Designing an antibody against a DUF1064 domain-containing protein

The target, a DUF1064 domain-containing protein from a marine sediment metagenome: MNKYGAVRTFSALCGRQFDSKAEMRRAEELALMEKGDLIMDLEYQVKFVLCAKPRITITVDFKYYDCEKRLKVHEDVKGILTRDFRTKMAWLEQLHGIQVILSGNQDKLWKGY

The starting antibody Fv, with heavy and light chains each numbered sequentially: VH: EVQLVESGGGLVQPGGSLRLSCAASEFTFSIYAMSWVRQAPGKGLEWVSVIYPTGRTEYADSVKGRFTISRDNSKNTLYLQMNSLRAEDTGVYYCARNEKRVFIYWGQGTLVTVSS VL: DIQMTQSPSSLSASVGDRVTITCQASQDISNYLNWYQQKPGKAPKLLIFDATSLQTGVPSRFSASGSGTDFTFTISSLQPEDIATYYCHQSLDLPFTFGQGTRLEIK

Co-folded model of the target and the binder:
């Protein structure tokens, strides 16, 4: 059980553990979409270094290519949206131009980061 | 094991129409993209069309506007409606299941001959 | 469209020979390159995917290498059952395209 009480779960479809059931359900949806050729290059737990000294990183739950929209997607399943995570998302966008999509409400991009 | 069986090929005159079917079994048809790939006599392979689980379709330029790919998930069947057929459409038409954009499973093919 | 140029168009070799077929893409396709074997009267069979990965059940005498634009397919020791036409296939973008094929015969 992690710091926030989320239950780690194993997915046979994805062949790995996830930190929560919500993350696992989304991962399985994405894996089926990859199987159906709707997306490609699905990656889990993608880490970016924001600063080398002191070492500061952000880990995004998923990265994939949307084959219809022809663009890369970085996606994180929202359980608890901490101030730290919001800061790191804004930092990631400033450094790399990457805007993280928050799952569970795809209509509401996080604008304040 | 995955099975794909094409049918509906035959001899047709230029300008005619033909409908191909591909019966699928031994897998969950509805979650896979499905393609048609054709081969002219003595020639190489040519991808023709794909239909995705969402129903979205894509076509090679050589058939766009003349061919229509469709699927009926309740019957586990893929279709290719071919209209305004030309001599250059002659060939063996294969049904294939897309697997991460690669074709592992193929049917036996059905021959389409477009000739006067 | 991404064009795939395959060489040679035909090849004659003896049992036991090392056979090499090449495939060149008109643009960078990373590792989205696959190899198929087609025997007369049969559907194609996937041998290699993602440029270098051997499909399950394919004998180890088959191998492949390359990335970007230049790709190579090799049979280390030709067997009589390897008589077929071989195709490369790019799976990066639609339309998916194939090389024109290499017809392999035994002397």
């Amino acid at each position: 059980m992690n710091k926030y009480g989320a239950v780690r779960t194993f997915s046979a479809l994805c062949g790995r553990q996830f930190d929560s059931k919500a993350e696992m359900r989304r991962a399985e949806e994405l894996a089926l979409m990859e199987k159906g050729d709707l997306i490609m290059d699905l990656e889990y737990q993608v880490k970016f270094v924001l600063c080398a000294k002191p070492r500061i990183t952000i880990t995004v739950d998923f990265k994939y290519y949307d084959c219809e929209k022809r663009l890369k997607v970085h996606e994180d399943v929202k359980g608890i949206l901490t101030r730290d995570f919001r800061t790191k998302m804004a930092w990631l966008e400033q450094l790399h131009g990457i805007q993280v999509i928050l799952s569970g409400n795809q209509d509401k991009l996080w604008k304040g980061y | 094991e995955v099975q794909l069986v094409e049918s509906g090929g035959g001899l047709v005159q230029p300008g005619g129409s033909l409908r191909l079917s591909c019966a699928a079994s031994e897998f969950t048809f509805s979650i896979y993209a499905m393609s048609w790939v054709r081969q002219a006599p003595g020639k190489g392979l040519e991808w023709v069309s794909v239909i995705y689980p969402t129903g979205r379709t894509e076509y090679a330029d050589s058939v766009k506007g003349r061919f229509t790919i469709s699927r009926d998930n309740s019957k586990n069947t893929l279709y290719l409606q071919m209209n305004s057929l030309r001599a250059e459409d002659t060939g063996v038409y294969y049904c294939a299941r897309n697997e991460k954009r690669v074709f592992i499973y193929w049917g036996q093919g059905t021959l389409v001959t477009v000739s006067s | 469209d991404i064009q795939m140029t395959q060489s040679p168009s035909s090849l004659s070799a003896s049992v036991g020979d090392r056979v090499t077929i090449t495939c060149q893409a008109s643009q960078d396709i990373s590792n989205y390159l696959n190899w198929y074997q087609q025997k007369p009267g049969k559907a194609p069979k996937l041998l290699i995917f993602d440029a270098t990965s051997l499909q399950t059940g394919v004998p180890s005498r088959f191998s492949a290498s390359g990335s970007g634009t230049d790709f190579t397919f090799t049979i280390s020791s030709l067997q009589p059952e390897d008589i077929a036409t071989y195709y490369c296939h790019q799976s990066l973008d639609l339309p998916f395209t194939f090389g024109q094929g290499t017809r392999l015969e035994i002397k």

All structures and outcomes here are computed, and none has been tested by experiment.

1. What do heavy N98K and K100R do to the starting design? Computed binding goes down sharply. In CDR-H3, N98 originally hydrogen-bonds to target D37, while K100 rests against target E34 and bonds to D37 through its backbone. The variant has no reliable pose, so extra positive charge near these acids is evidently not enough.

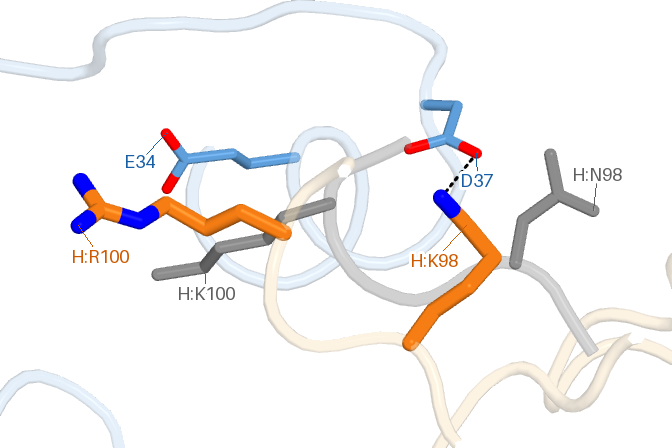
Heavy N98K and K100R near target E34 and D37, with old side chains gray, new ones orange and target residues blue. Only one of the repeated predictions is pictured each time, with dashes for its possible hydrogen bonds; the text follows the consensus of the predictions, so the two can differ.

2. How does the starting design take heavy I31H with light D93W? It becomes a poorer predicted binder. I31 in CDR-H1 only grazes target L32, K35 and G36, while D93 in CDR-L3 forms a salt bridge with target R70. Tryptophan cannot supply that charge pairing, but with the pose now uncertain, neither mutation can be singled out.

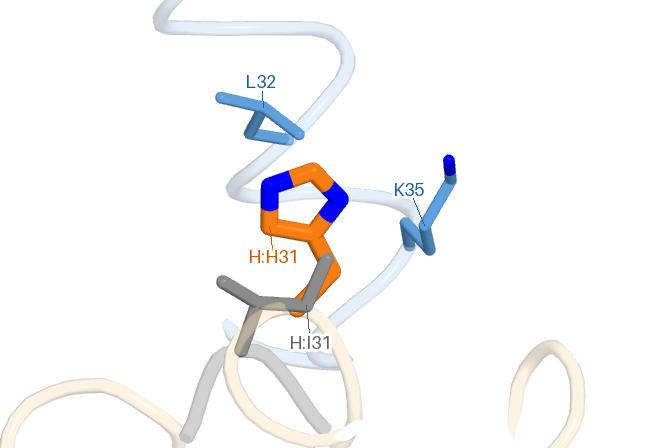
Heavy I31H beside target L32 and K35.

3. What about heavy I31V with Y52V? The modelled interface deteriorates badly from the start, leaving no dependable pose. Y52 in CDR-H2 lies against target D37 and L38, and the much shorter valine probably cannot cover that surface.

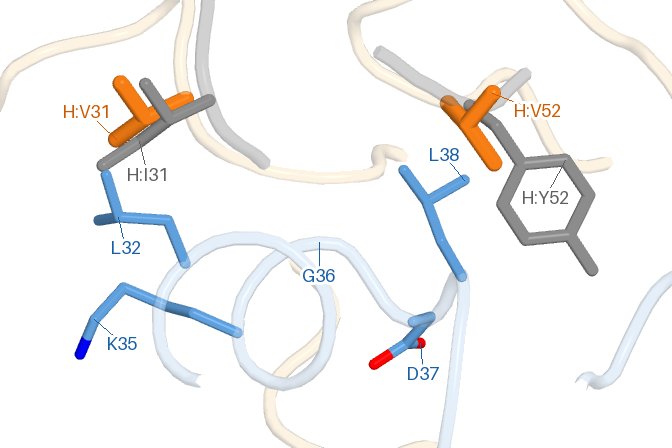
Heavy Y52V and I31V, laid onto the earlier pose, with target L32, K35, G36, D37 and L38.

4. How do heavy K100Y and light Y32K fare? They come out ahead in the prediction, making this the best design so far. Y100 keeps the contact with target E34 and the backbone bond to D37, and also lies against K35 in the target's helix. In CDR-L1, K32 turns a hydrogen bond with target D41 into a salt bridge. Heavy I31 also settles against target K35, and heavy R101 against D37 and C67.

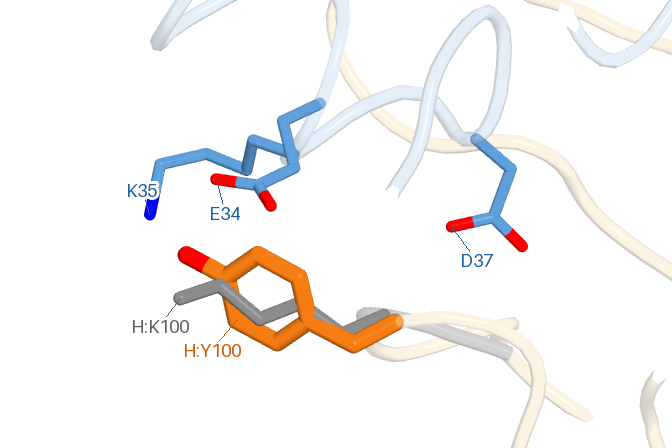
Heavy K100Y with target E34, K35 and D37.

5. What happens when heavy Y100K restores the lysine? Computed binding goes down, so the tyrosine stays. The backbone bond to target D37 survives and light K32 gains contact with target M40, but the packing on E34 and K35 disappears. This isolates a contribution from Y100, probably its ring lying across those long side chains.

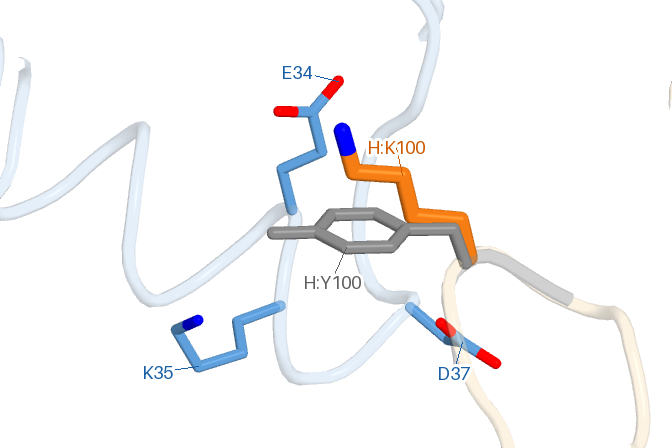
Heavy Y100K with target E34, K35 and D37.

6. What follows from heavy Y32D with Y100D? The pair is predicted to be very damaging, and no clear pose emerges. Both tyrosines pack against target K35 in the best design so far. Aspartates could in principle pair with that lysine, but they offer little packing surface and bring negative charge near target E34 and D37.

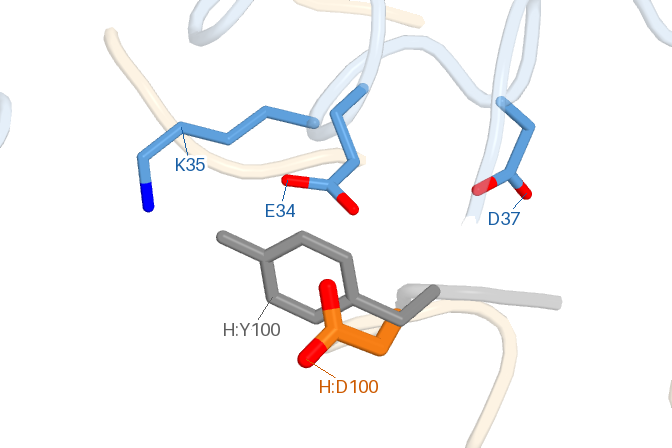
Heavy Y100D with target E34, K35 and D37.

7. How does heavy I31R do alone? It comes out behind the best design so far in the prediction. Isoleucine touches target K35, whereas arginine lies against L32 instead. A positive side chain may be a poor neighbor for that lysine.

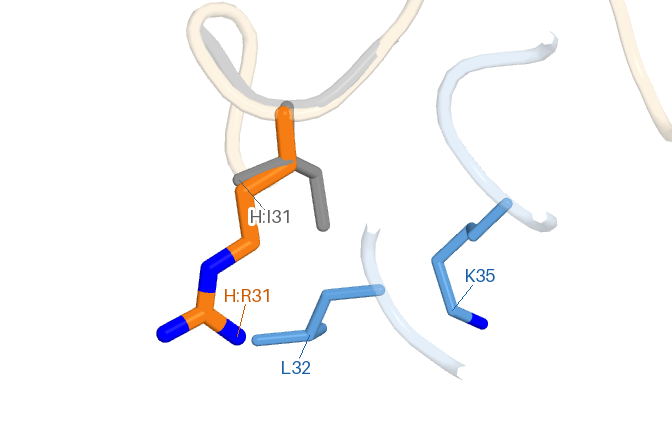
Heavy I31R with target L32 and K35.

8. What is the effect of heavy Y32R with N98D? The modelled interface deteriorates severely, and the binder cannot be placed with confidence. Y32 had packed on target K35, and N98 had hydrogen-bonded to target D37. Each replacement puts like charges together, so either could be responsible.

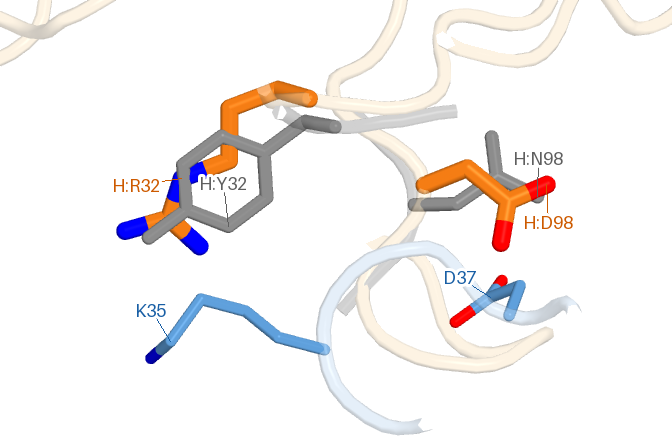
Heavy Y32R and N98D, laid onto the earlier pose, with target K35 and D37.

9. What comes of heavy E99S with light D93Y? The result is a poorer predicted binder than the best design so far. Heavy position 99 only brushes target D37 either way. Light D93 has little contact with target R70 at this stage, whereas tyrosine packs against it, and light K32 gains contact with target M40. These contacts do not explain the decline.

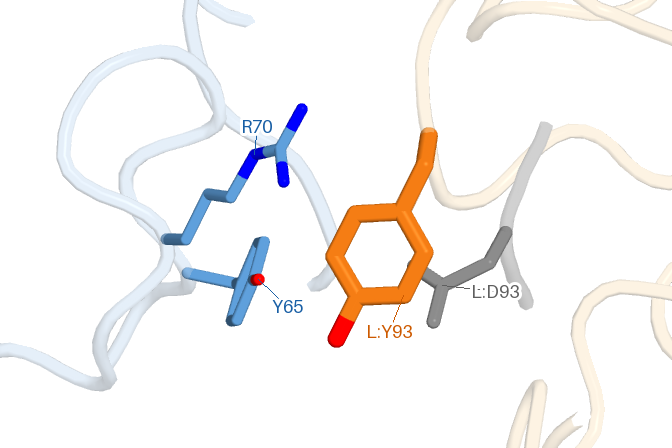
Light D93Y with target Y65 and R70.

10. What does light L94F change? Computed binding falls steeply, and the pose becomes uncertain. L94 in CDR-L3 hardly reaches target R70, so lost contact is an unlikely cause. The larger ring might disturb the binder's own loops.

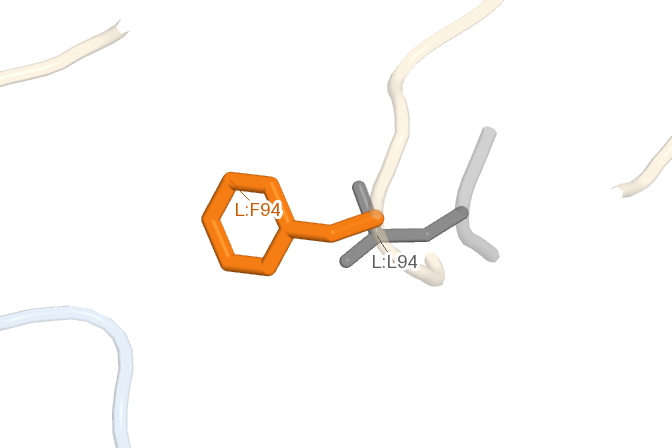
Light L94F, with no target residue close enough to draw.

11. Where do heavy S30D and N98S lead? The modelled interface improves, and both mutations join the best design so far. Position 30 has no lasting target contact before or after. S98 keeps the hydrogen bond to target D37, heavy R101 adds one to that residue's backbone, and light K32 meets target M40, though heavy I31 loses its packing on K35. The smaller serine may let CDR-H3 settle around D37, but the two mutations are not tested separately.

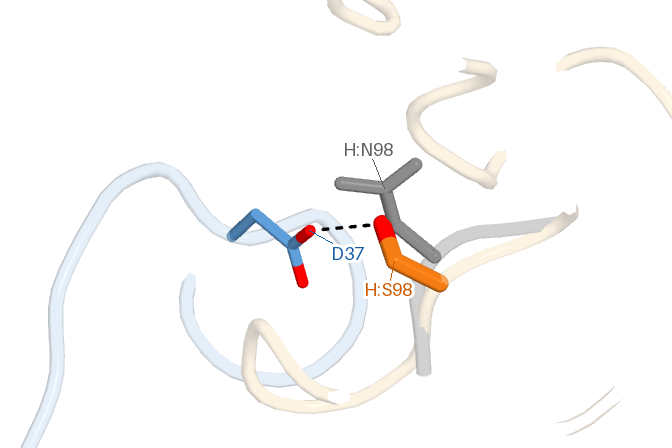
Heavy N98S beside target D37, with the old binder laid onto the new pose.

12. How does heavy S98R compare? It is predicted to be damaging, so serine remains. Arginine packs against target D37 and replaces the hydrogen bond with a salt bridge, yet heavy R101 loses its bond to the D37 backbone. The bulky side chain seems to cost its neighbor more than the charge pair provides.

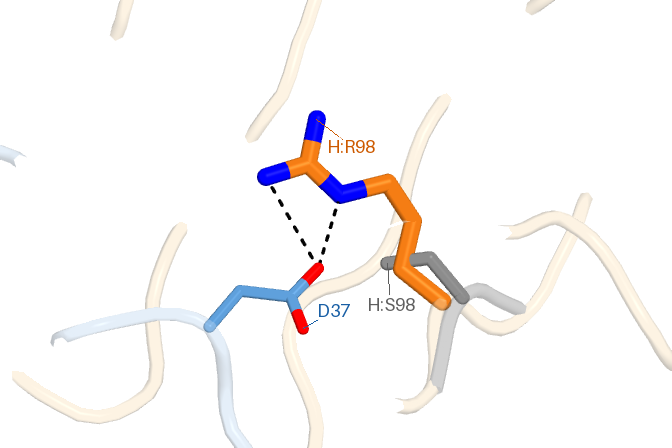
Heavy S98R beside target D37.

13. What do heavy R56F and Y100K do together? They come out far behind the best design so far in the prediction. R56 in CDR-H2 packs and forms a salt bridge with target E68, while phenylalanine finds no steady partner. K100 keeps target E34 and D37 but loses K35. Heavy Y32 also lets go of K35, and heavy R101 of M40. Y100K was already unfavorable in step 5, and losing the salt bridge probably compounds it.

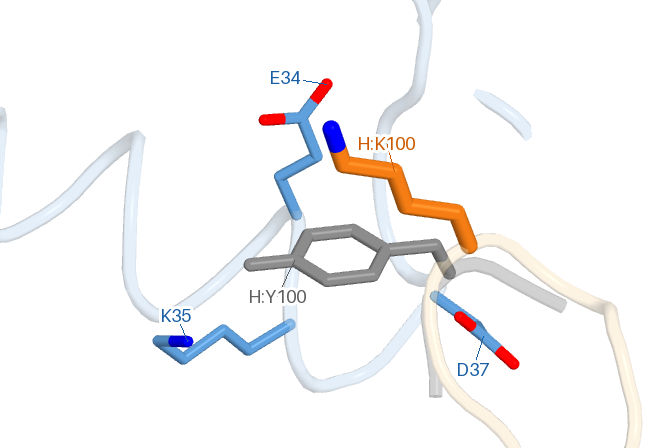
Heavy Y100K with target E34, K35 and D37.

14. And light K32I with S53D? Computed binding drops heavily, with no trustworthy pose. K32 had both packed on target M40 and paired with D41, and isoleucine cannot match that charge. S53 in CDR-L2 has no stable target contact, although its mutation may contribute too.

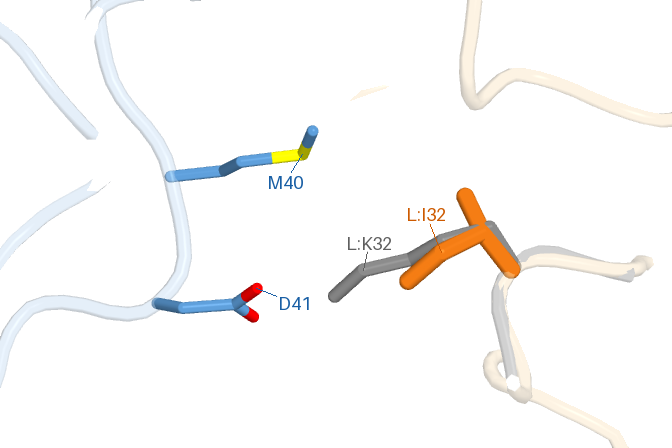
Light K32I, laid onto the earlier pose, with target M40 and D41.

15. What does light L92Y do? It is predicted to be advantageous, and is kept. Leucine at this CDR-L3 position scarcely reaches target M40, whereas tyrosine packs against it. Aromatic rings pair well with methionine, which plausibly explains the gain.

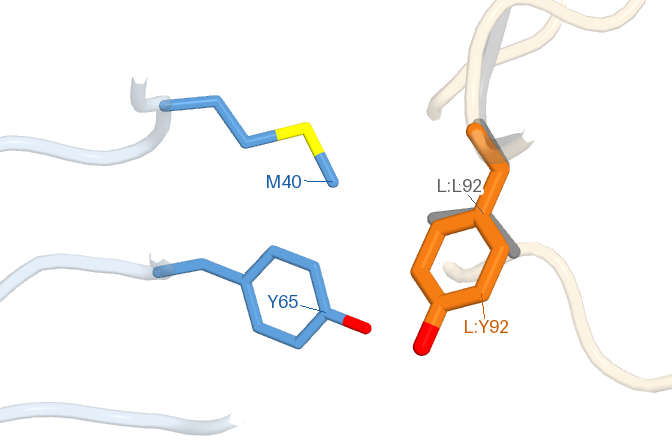
Light L92Y with target M40 and Y65.

The best design overall carries heavy S30D, N98S and K100Y with light Y32K and L92Y. It is a far better predicted binder than the start, with a confidently modelled interface.

Its sequence is: VH: EVQLVESGGGLVQPGGSLRLSCAASEFTFDIYAMSWVRQAPGKGLEWVSVIYPTGRTEYADSVKGRFTISRDNSKNTLYLQMNSLRAEDTGVYYCARSEYRVFIYWGQGTLVTVSS VL: DIQMTQSPSSLSASVGDRVTITCQASQDISNKLNWYQQKPGKAPKLLIFDATSLQTGVPSRFSASGSGTDFTFTISSLQPEDIATYYCHQSYDLPFTFGQGTRLEIK

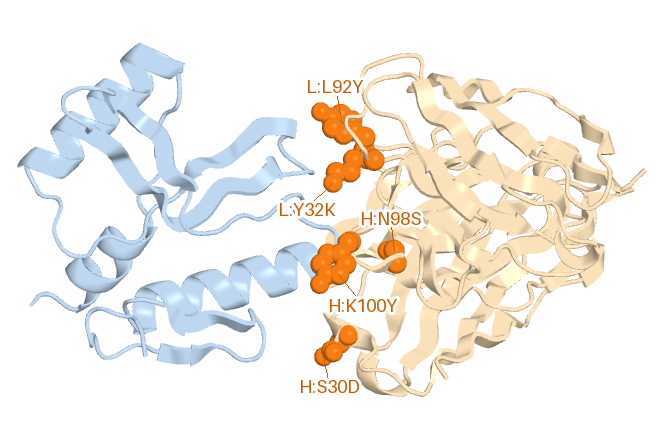
The final complex, with the target pale blue, the binder pale orange and side chains that differ from the start as orange spheres.

The predictions favor a binder that surrounds target D37, in the loop just after a helix. Heavy A33 and Y52 pack against it, while heavy S98, R101 and the backbone of Y100 supply hydrogen bonds. Heavy position 98 appears to suit a small, neutral, polar side chain. Aromatic rings are favored at heavy 100, against target E34 and K35, and at light 92, against target M40. The modelled interface also retains heavy Y32 on target K35, and heavy Y52, P53 and T54 along target G36 to L38.

Around this core, the predictions favor complementary charges: heavy R56 with target E68, light K32 with D41, and light D93 with R70, though none is tested alone. They argue against arginine at heavy 31 or 98, lysine at heavy 100 and phenylalanine at light 94. Less certainly, since the evidence comes from paired mutations, they discourage replacing heavy Y32 or Y52, or putting acids next to target D37.